The target was a PH domain-containing protein from Desulfocapsaceae, or possibly one domain of it: MKIFIGITQNQEEIQRLLTYQGGTKDSLTELGPFLSQEDALLWLNHLKEKIRNLEELSSMENTSKDGGWYGFTFEQI

The starting design was a 77-residue minibinder: PSVEEEVEEVKKDFSEEGKKYLEKFKEIDEKNLKPGDEIDLEVEGAPYIIRFYIGPGKSKEEQLISFARRFKRLFGN

Computed backbone of the complex, before any changes:
Amino acid sequence: MKIFIGITQNQEEIQRLLTYQGGTKDSLTELGPFLSQEDALLWLNHLKEKIRNLEELSSMENTSKDGGWYGFTFEQI
Amino acid sequence: PSVEEEVEEVKKDFSEEGKKYLEKFKEIDEKNLKPGDEIDLEVEGAPYIIRFYIGPGKSKEEQLISFARRFKRLFGN
């Protein structure tokens, strides 16, 4: 089982990332909006230190400085 | 161990906010749950909304256990 993690300003991008990686939808967890990108990064880095075998996905859809930041995880079997 | 015992075991590692999200999940009316449905958990005073998705062929209790374990991984001590 592989676990994917990331942050994005476009919560809708998460569904596309799930599909591209072949993740299972019922393993998808989304959270946010975080107060800032800094808070989302703190969450992300905390989990990367806590959970082994995470694979980080980068957002490709950075569009708005005023948008909220969202975190996500999902699993691929 | 019973489903209730397993859920209580997982809850021991949760913050007070985390426990509130888990309790909110238990209030969901399973008659209205379909595979792929999105569920938002929002509790008063909490910093963000947690969204997850309903898995195929799982009972409410099975989904609660699965969610609690993922949530412990994400937010537990």

The site centred on the target strand from Thr29 to Gly32, which paired through backbone hydrogen bonds with Ile49 and Arg51 in the binder's second strand. Target Leu31 and Phe34 offered a hydrophobic surface, while Gln15, Lys25, Asp26, Ser27 and Glu30 formed a more polar region. The binder's third helix lay alongside, reaching from target Asp26 to Lys50 and Glu75.

All structures and changes in binding described here were computed, and none was checked by experiment. Each design was compared with its parent sequence, the best one found up to that point.

## Design 1: Ile50 and Arg51

Valine in place of Ile50, with glutamine in place of Arg51, was strongly disfavored by the calculation. In the parent's second strand, Ile50 rested against target Leu31, and Arg51 held target Glu30 through both backbone pairing and a salt bridge. The variant could not be placed reliably. A smaller hydrophobic group, the missing charge or both may have been responsible.

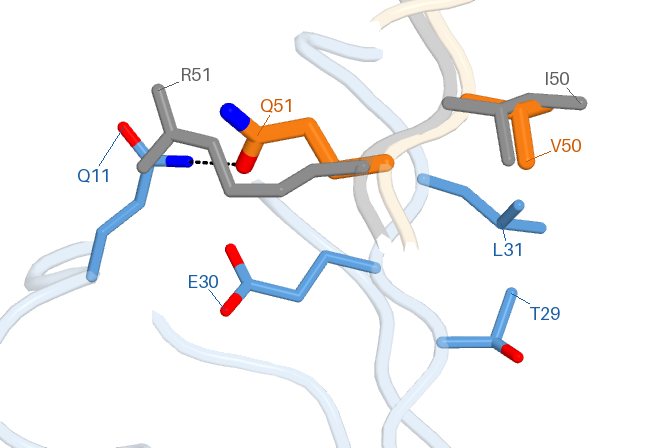
Glutamine in place of Arg51 and valine in place of Ile50 near target Glu30 and Leu31, with old side chains gray, new ones orange and target residues blue. Dashes in these pictures mark polar contacts in a single prediction; the text follows the consensus of the predictions, so the two can differ.

## Design 2: Arg51

Proline in place of Arg51 had a large negative predicted effect, and no dependable binding mode emerged. Proline lacks a backbone amide hydrogen and fits poorly within strands, so it probably disrupted the pairing with target Glu30 as well as removing the salt bridge.

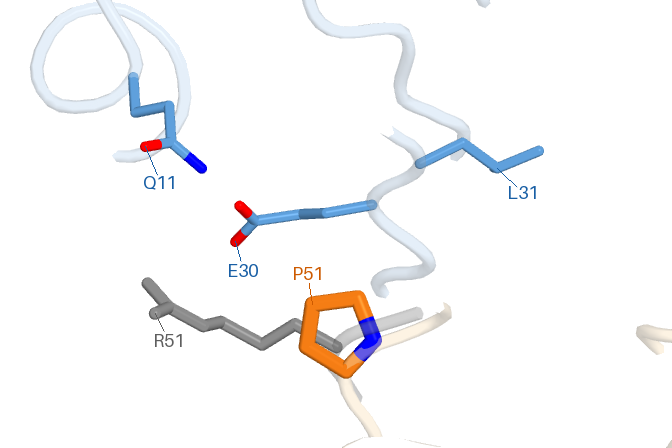
Proline in place of Arg51, beside target Gln11, Glu30 and Leu31.

## Design 3: Tyr48

Aspartate in place of Tyr48 was predicted to impair binding severely. From the loop just before the binder's second strand, the tyrosine had covered target Leu31, Gly32 and Phe34. The variant's position was uncertain, but a short, charged side chain would be a poor cover for this nonpolar patch.

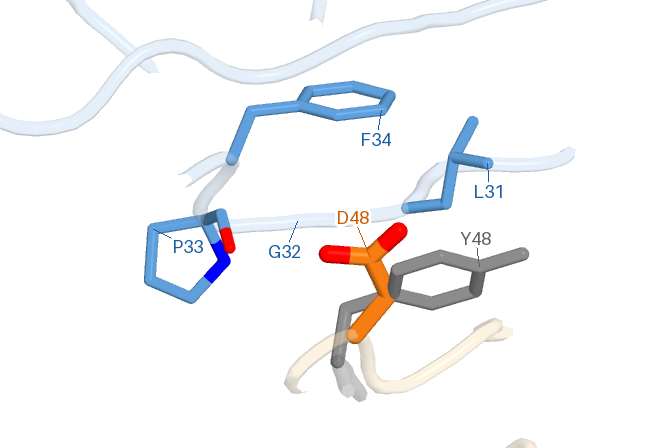
Aspartate in place of Tyr48, with target Leu31, Gly32, Pro33 and Phe34.

## Design 4: Ile50

The calculation heavily disfavored aspartate in place of Ile50 and found no convincing complex. The isoleucine had lain against target Leu31. Burying a carboxylate there would cost it its surrounding water, and aspartate is also a weak strand former, so either property could have contributed.

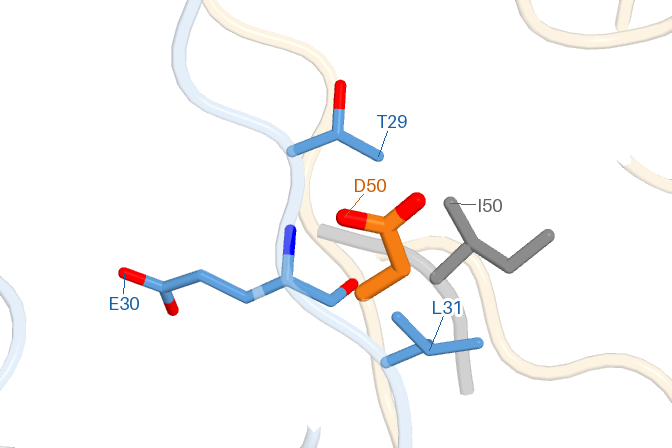
Aspartate in place of Ile50, laid onto the parent's pose near target Thr29, Glu30 and Leu31.

## Design 5: Pro56 and Gly76

With arginine in place of Pro56 and aspartate in place of Gly76, the predicted effect was negative. Both positions lay in binder loops. Arg56 turned a glancing contact with target Asp26 into a salt bridge, but Asp76 only grazed target Lys50, to which the glycine backbone had been hydrogen-bonded. That loss may have outweighed the new charge pair, though neither mutation was tried alone.

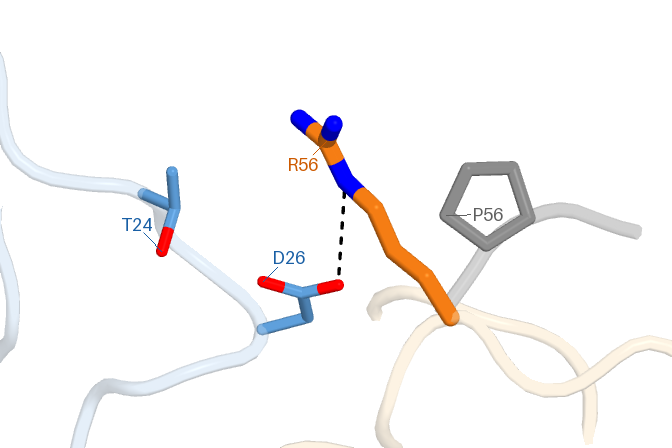
Arginine in place of Pro56 near target Thr24 and Asp26, with the old binder laid onto the new pose.

## Design 6: Pro56 and Arg70

Aspartate in place of Pro56 and lysine in place of Arg70 left predicted binding essentially unchanged, and the parent sequence was retained. Asp56 made no lasting target contact. In the binder's third helix, Lys70 preserved arginine's hydrogen bond to the target Asp26 backbone and its contact with Ser27, while losing the bond to Thr29. Another long, positive side chain apparently did much of the same work.

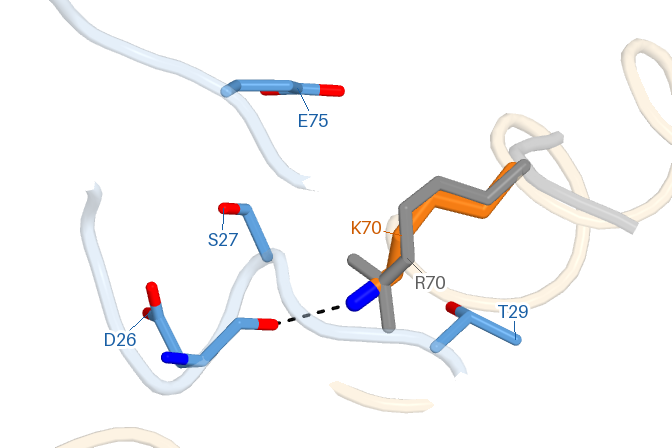
Lysine in place of Arg70, among target Asp26, Ser27, Thr29 and Glu75.

## Design 7: Tyr48

Tryptophan in place of Tyr48 was predicted to impair binding. The larger ring covered target Leu31, Gly32 and Phe34 just as tyrosine had, so the contacts did not explain the decline. Extra aromatic surface brought no predicted benefit here.

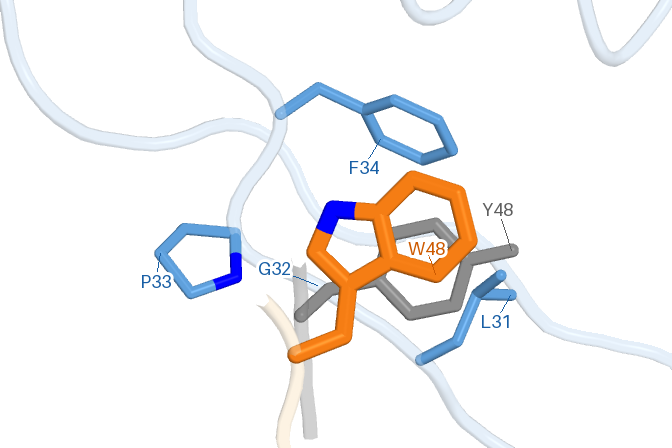
Tryptophan in place of Tyr48, near target Leu31, Gly32 and Phe34.

## Design 8: Tyr48 and Arg70

Phenylalanine in place of both Tyr48 and Arg70 had a strongly negative predicted effect, with no reliable bound arrangement. Binder position 48 lost only a hydroxyl, whereas position 70 lost its charge and the group that had hydrogen-bonded to target Asp26 and Thr29. The second change was chemically more drastic, but this design could not separate the two.

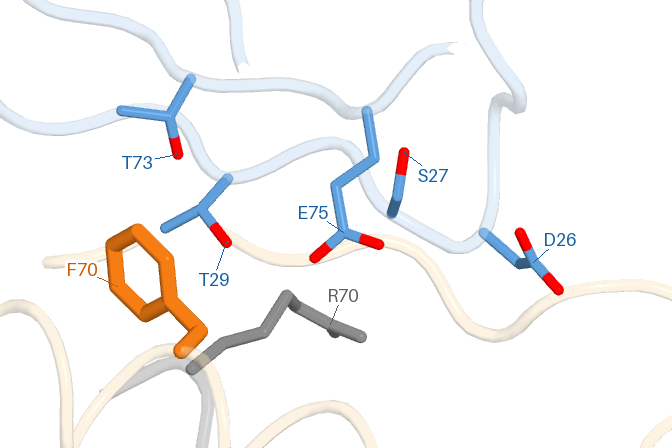
Phenylalanine in place of Arg70, near target Asp26, Ser27, Thr29 and Glu75.

## Design 9: Tyr53 and Arg70

Isoleucine in place of Tyr53, combined with lysine in place of Arg70, was sharply disfavored by the calculation. The complex was poorly defined. On the parent's second strand, Tyr53 had hydrogen-bonded to target Gln15 and Glu30 while nestling against Lys25, Leu28 and Glu30. Since Lys70 had been tolerated in design 6, losing the tyrosine's ring and hydroxyl was the likelier cause.

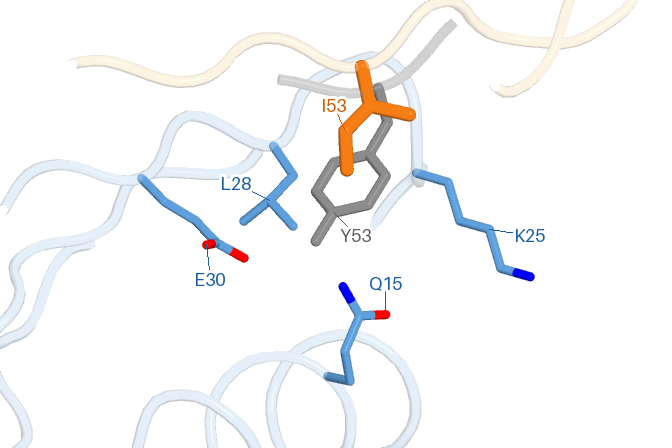
Isoleucine in place of Tyr53, with target Gln15, Lys25, Leu28 and Glu30.

## Design 10: Arg51

For phenylalanine in place of Arg51, the predicted effect was negative, and the binder's placement was uncertain. Phenylalanine suits a strand and retains the backbone amide hydrogen, which may be why it fared less badly than proline. However, like both earlier replacements, it could offer target Glu30 no salt bridge.

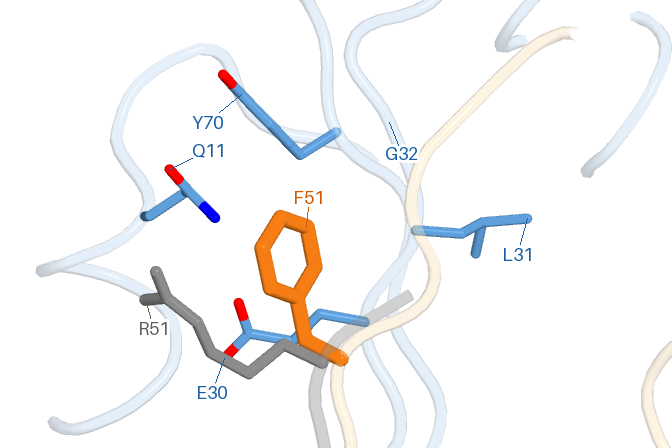
Phenylalanine in place of Arg51, near target Gln11, Glu30 and Tyr70.

## Design 11: Phe14

Methionine in place of Phe14 was predicted to improve binding, and this design became the parent sequence. Neither side chain at this binder loop position made a persistent target contact, so direct interactions offered no explanation. The more flexible methionine may have altered the binder's own packing.

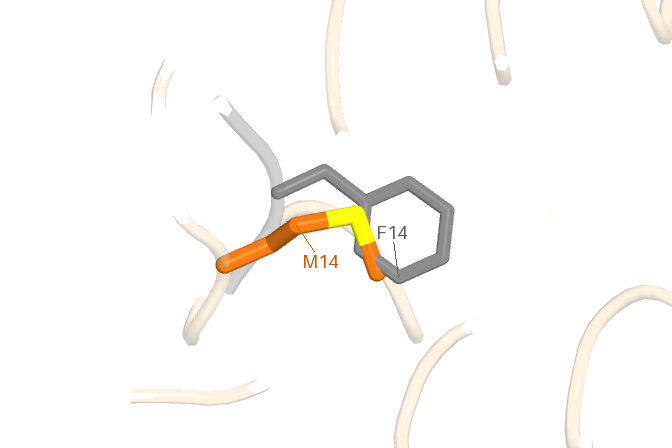
Methionine in place of Phe14, with no target residue close enough to draw.

## Design 12: Tyr53 and Gln63

Isoleucine in place of Tyr53 and alanine in place of Gln63 were together predicted to impair binding greatly. Ile53 still touched target Lys25 but lost tyrosine's contacts with Gln15, Leu28 and Glu30. In the third helix, Ala63 gave up only a faint contact with target Asp26, which pointed to position 53 as the larger loss. Binder Arg51 recovered its salt bridge to target Glu30, absent in the new parent, but this did not compensate.

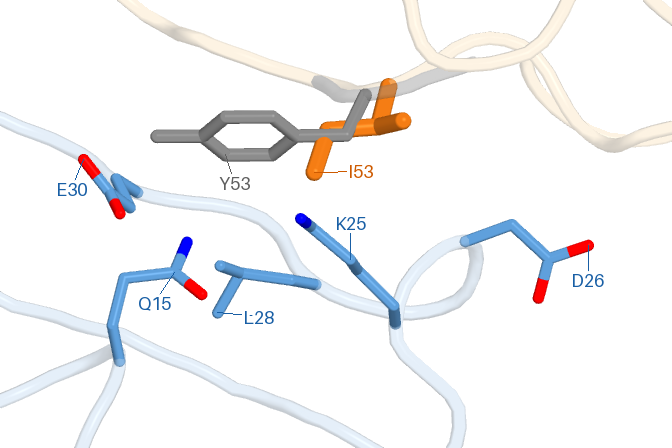
Isoleucine in place of Tyr53, among target Gln15, Lys25, Asp26, Leu28 and Glu30.

## Design 13: Tyr53 and Arg70

The calculation strongly disfavored arginine in place of Tyr53 together with phenylalanine in place of Arg70. It yielded no trustworthy complex. The mutations removed the tyrosine that had bonded to target Gln15 and Glu30 and the arginine that had bonded to target Asp26, Ser27 and Thr29, plausibly loosening strand and helix at once.

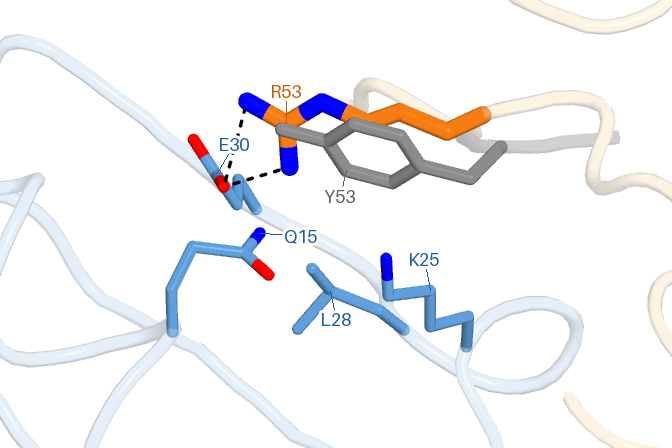
Arginine in place of Tyr53, beside target Gln15, Lys25, Leu28 and Glu30.

## Design 14: Phe52 and Tyr53

Tryptophan in place of Phe52 and arginine in place of Tyr53 produced a large negative predicted effect. In the binder's second strand, position 52 merely traded a marginal contact with target Leu28 for one with Thr29. Arg53 lay against target Lys25 without reproducing tyrosine's hydrogen bonds. Their loss seemed the more direct explanation, although the bulkier tryptophan could also have strained the binder.

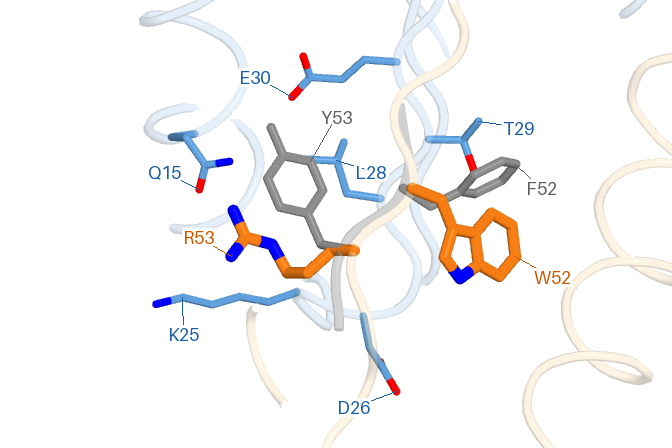
Arginine in place of Tyr53 and tryptophan in place of Phe52, near target Lys25, Leu28, Thr29 and Glu30.

## Design 15: Lys58 and Phe67

Proline in place of Lys58, with histidine in place of Phe67, was favored by the calculation, and both were carried forward. In the parent sequence, each residue had only brushed target Asp26. Pro58, in a loop, made no sustained contact, while His67, in the third helix, hydrogen-bonded to the Asp26 backbone. Nearby, binder Arg70 exchanged its hydrogen bonds to target Ser27 and Thr29 for packing and a salt bridge with Glu75. The new polar contacts or a stiffer loop could have helped, and neither mutation could be credited alone.

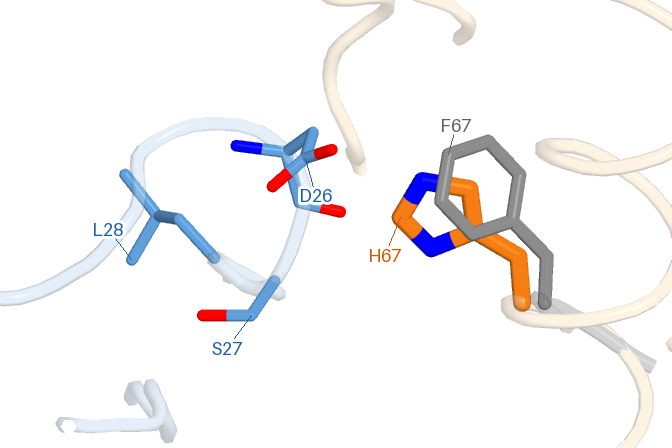
Histidine in place of Phe67, next to target Asp26, Ser27 and Leu28.

## Design 16: Arg70

Phenylalanine in place of Arg70, this time alone, was predicted to impair binding severely. The ring settled against target Thr73, abandoning the hydrogen bond to Asp26, the contact with Ser27 and the salt bridge to Glu75. Binder Arg73 also lost its contacts with target Ile3 and Glu75. This acidic, polar region seemed to need a positive hydrogen-bond donor, which may also have mattered in designs 8 and 13.

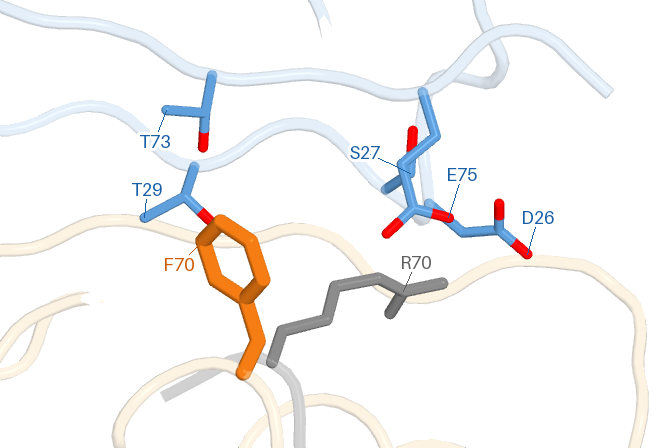
Phenylalanine in place of Arg70, with target Asp26, Ser27, Thr73 and Glu75.

## Design 17: Glu4 and Ala68

With lysine in place of Glu4 and isoleucine in place of Ala68, the predicted effect was positive, and both entered the parent sequence. These positions, in the binder's first and third helices, had no stable target contact before or after, so any influence was presumably indirect.

Elsewhere, binder Arg51 regained its salt bridge to target Glu30, and binder Leu74 came to rest on target Thr29 and Thr73. Meanwhile, binder Ile50 and Arg70 lost their packing against target Leu31 and Glu75, respectively, and His67 lost its bond to target Asp26. This mixed exchange suggested a small repositioning without revealing which mutation mattered.

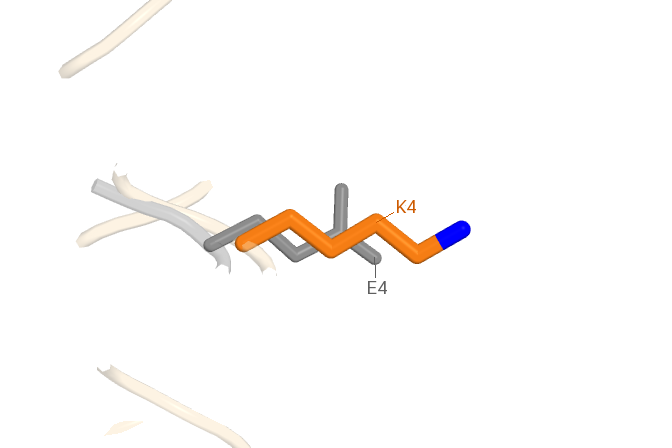
Lysine in place of Glu4, with no target residue near enough to show.

## Design 18: Ile49 and Arg70

Glutamate in place of Ile49 and leucine in place of Arg70 were heavily disfavored by the calculation. Glu49 maintained the strand's backbone bond to target Gly32. Leu70, however, only skimmed target Ser27, Thr29 and Glu75, with none of arginine's polar bonds. Binder Arg51 also lost its salt bridge to target Glu30, and binder Arg73 its backbone bond to target Lys50. The pattern echoed design 16, although Glu49 may have added to the cost.

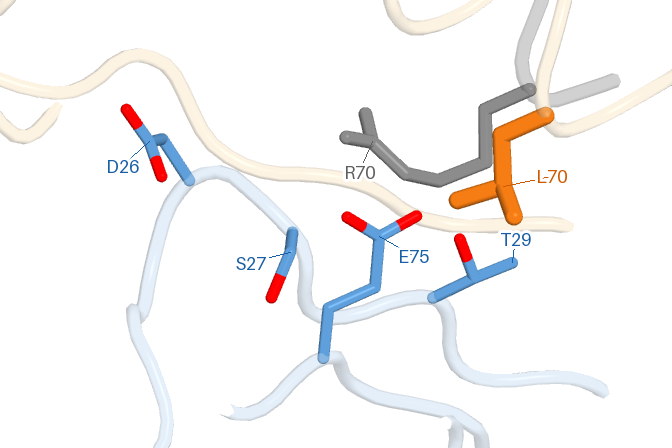
Leucine in place of Arg70, near target Asp26, Ser27, Thr29 and Glu75.

## Design 19: Glu44 and Tyr53

Aspartate in place of Glu44, alongside arginine in place of Tyr53, was predicted to impair binding. Binder loop position 44 had no regular target contact in either form. Arg53 gave up tyrosine's hydrogen bonds and packing and brought its positive charge close to target Lys25, making it the likelier culprit. The salt bridge from binder Arg51 to target Glu30 and the bond from binder Arg70 to target Asp26 also disappeared.

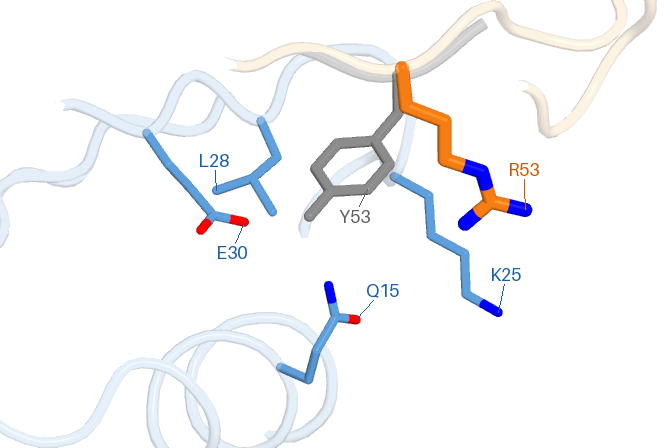
Arginine in place of Tyr53, among target Gln15, Lys25, Leu28 and Glu30.

## The resulting binder

Design 17 was the best overall: PSVKEEVEEVKKDMSEEGKKYLEKFKEIDEKNLKPGDEIDLEVEGAPYIIRFYIGPGPSKEEQLISHIRRFKRLFGN

It carried Lys4, Met14, Pro58, His67 and Ile68. The calculation strongly favored it over the starting design and modelled its interface with confidence.

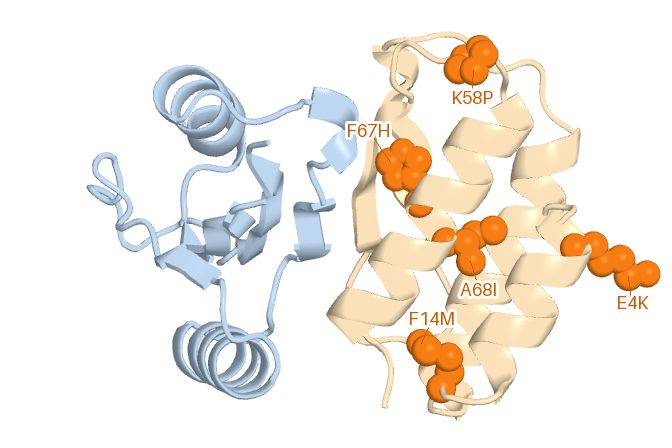
The whole final complex, with the target pale blue, the binder pale orange and side chains that differ from the start as orange spheres.

## What the predictions favored

The predictions favored a binder strand paired with target Glu30 and Gly32 through the backbones of positions 51 and 49. Tyrosine was preferred at binder position 48, over the target's Leu31 and Phe34 patch, as were an uncharged, hydrophobic residue at 50 and arginine at 51, facing target Glu30. Tyrosine at 53 combined ring packing with hydrogen bonds to target Gln15 and Glu30. Every design that replaced it was disfavored, though each carried a second mutation.

On the binder's third helix, position 70 called for a long, positive side chain between target Asp26 and Glu75, with lysine apparently tolerated in one early design. Binder Arg73 added a salt bridge to target Glu75, while binder Leu74 and Phe75 covered target Thr29, Thr73 and Leu31, and the backbone at the helix's end bonded to target Lys50. The predicted gains came from mutations outside these main contacts, made while leaving those residues in place.

The binder changes to avoid, by these predictions, were aspartate at 48 or 50, tryptophan at 48, proline or phenylalanine at 51, a hydrophobic residue at 70 and, probably, isoleucine or arginine at 53.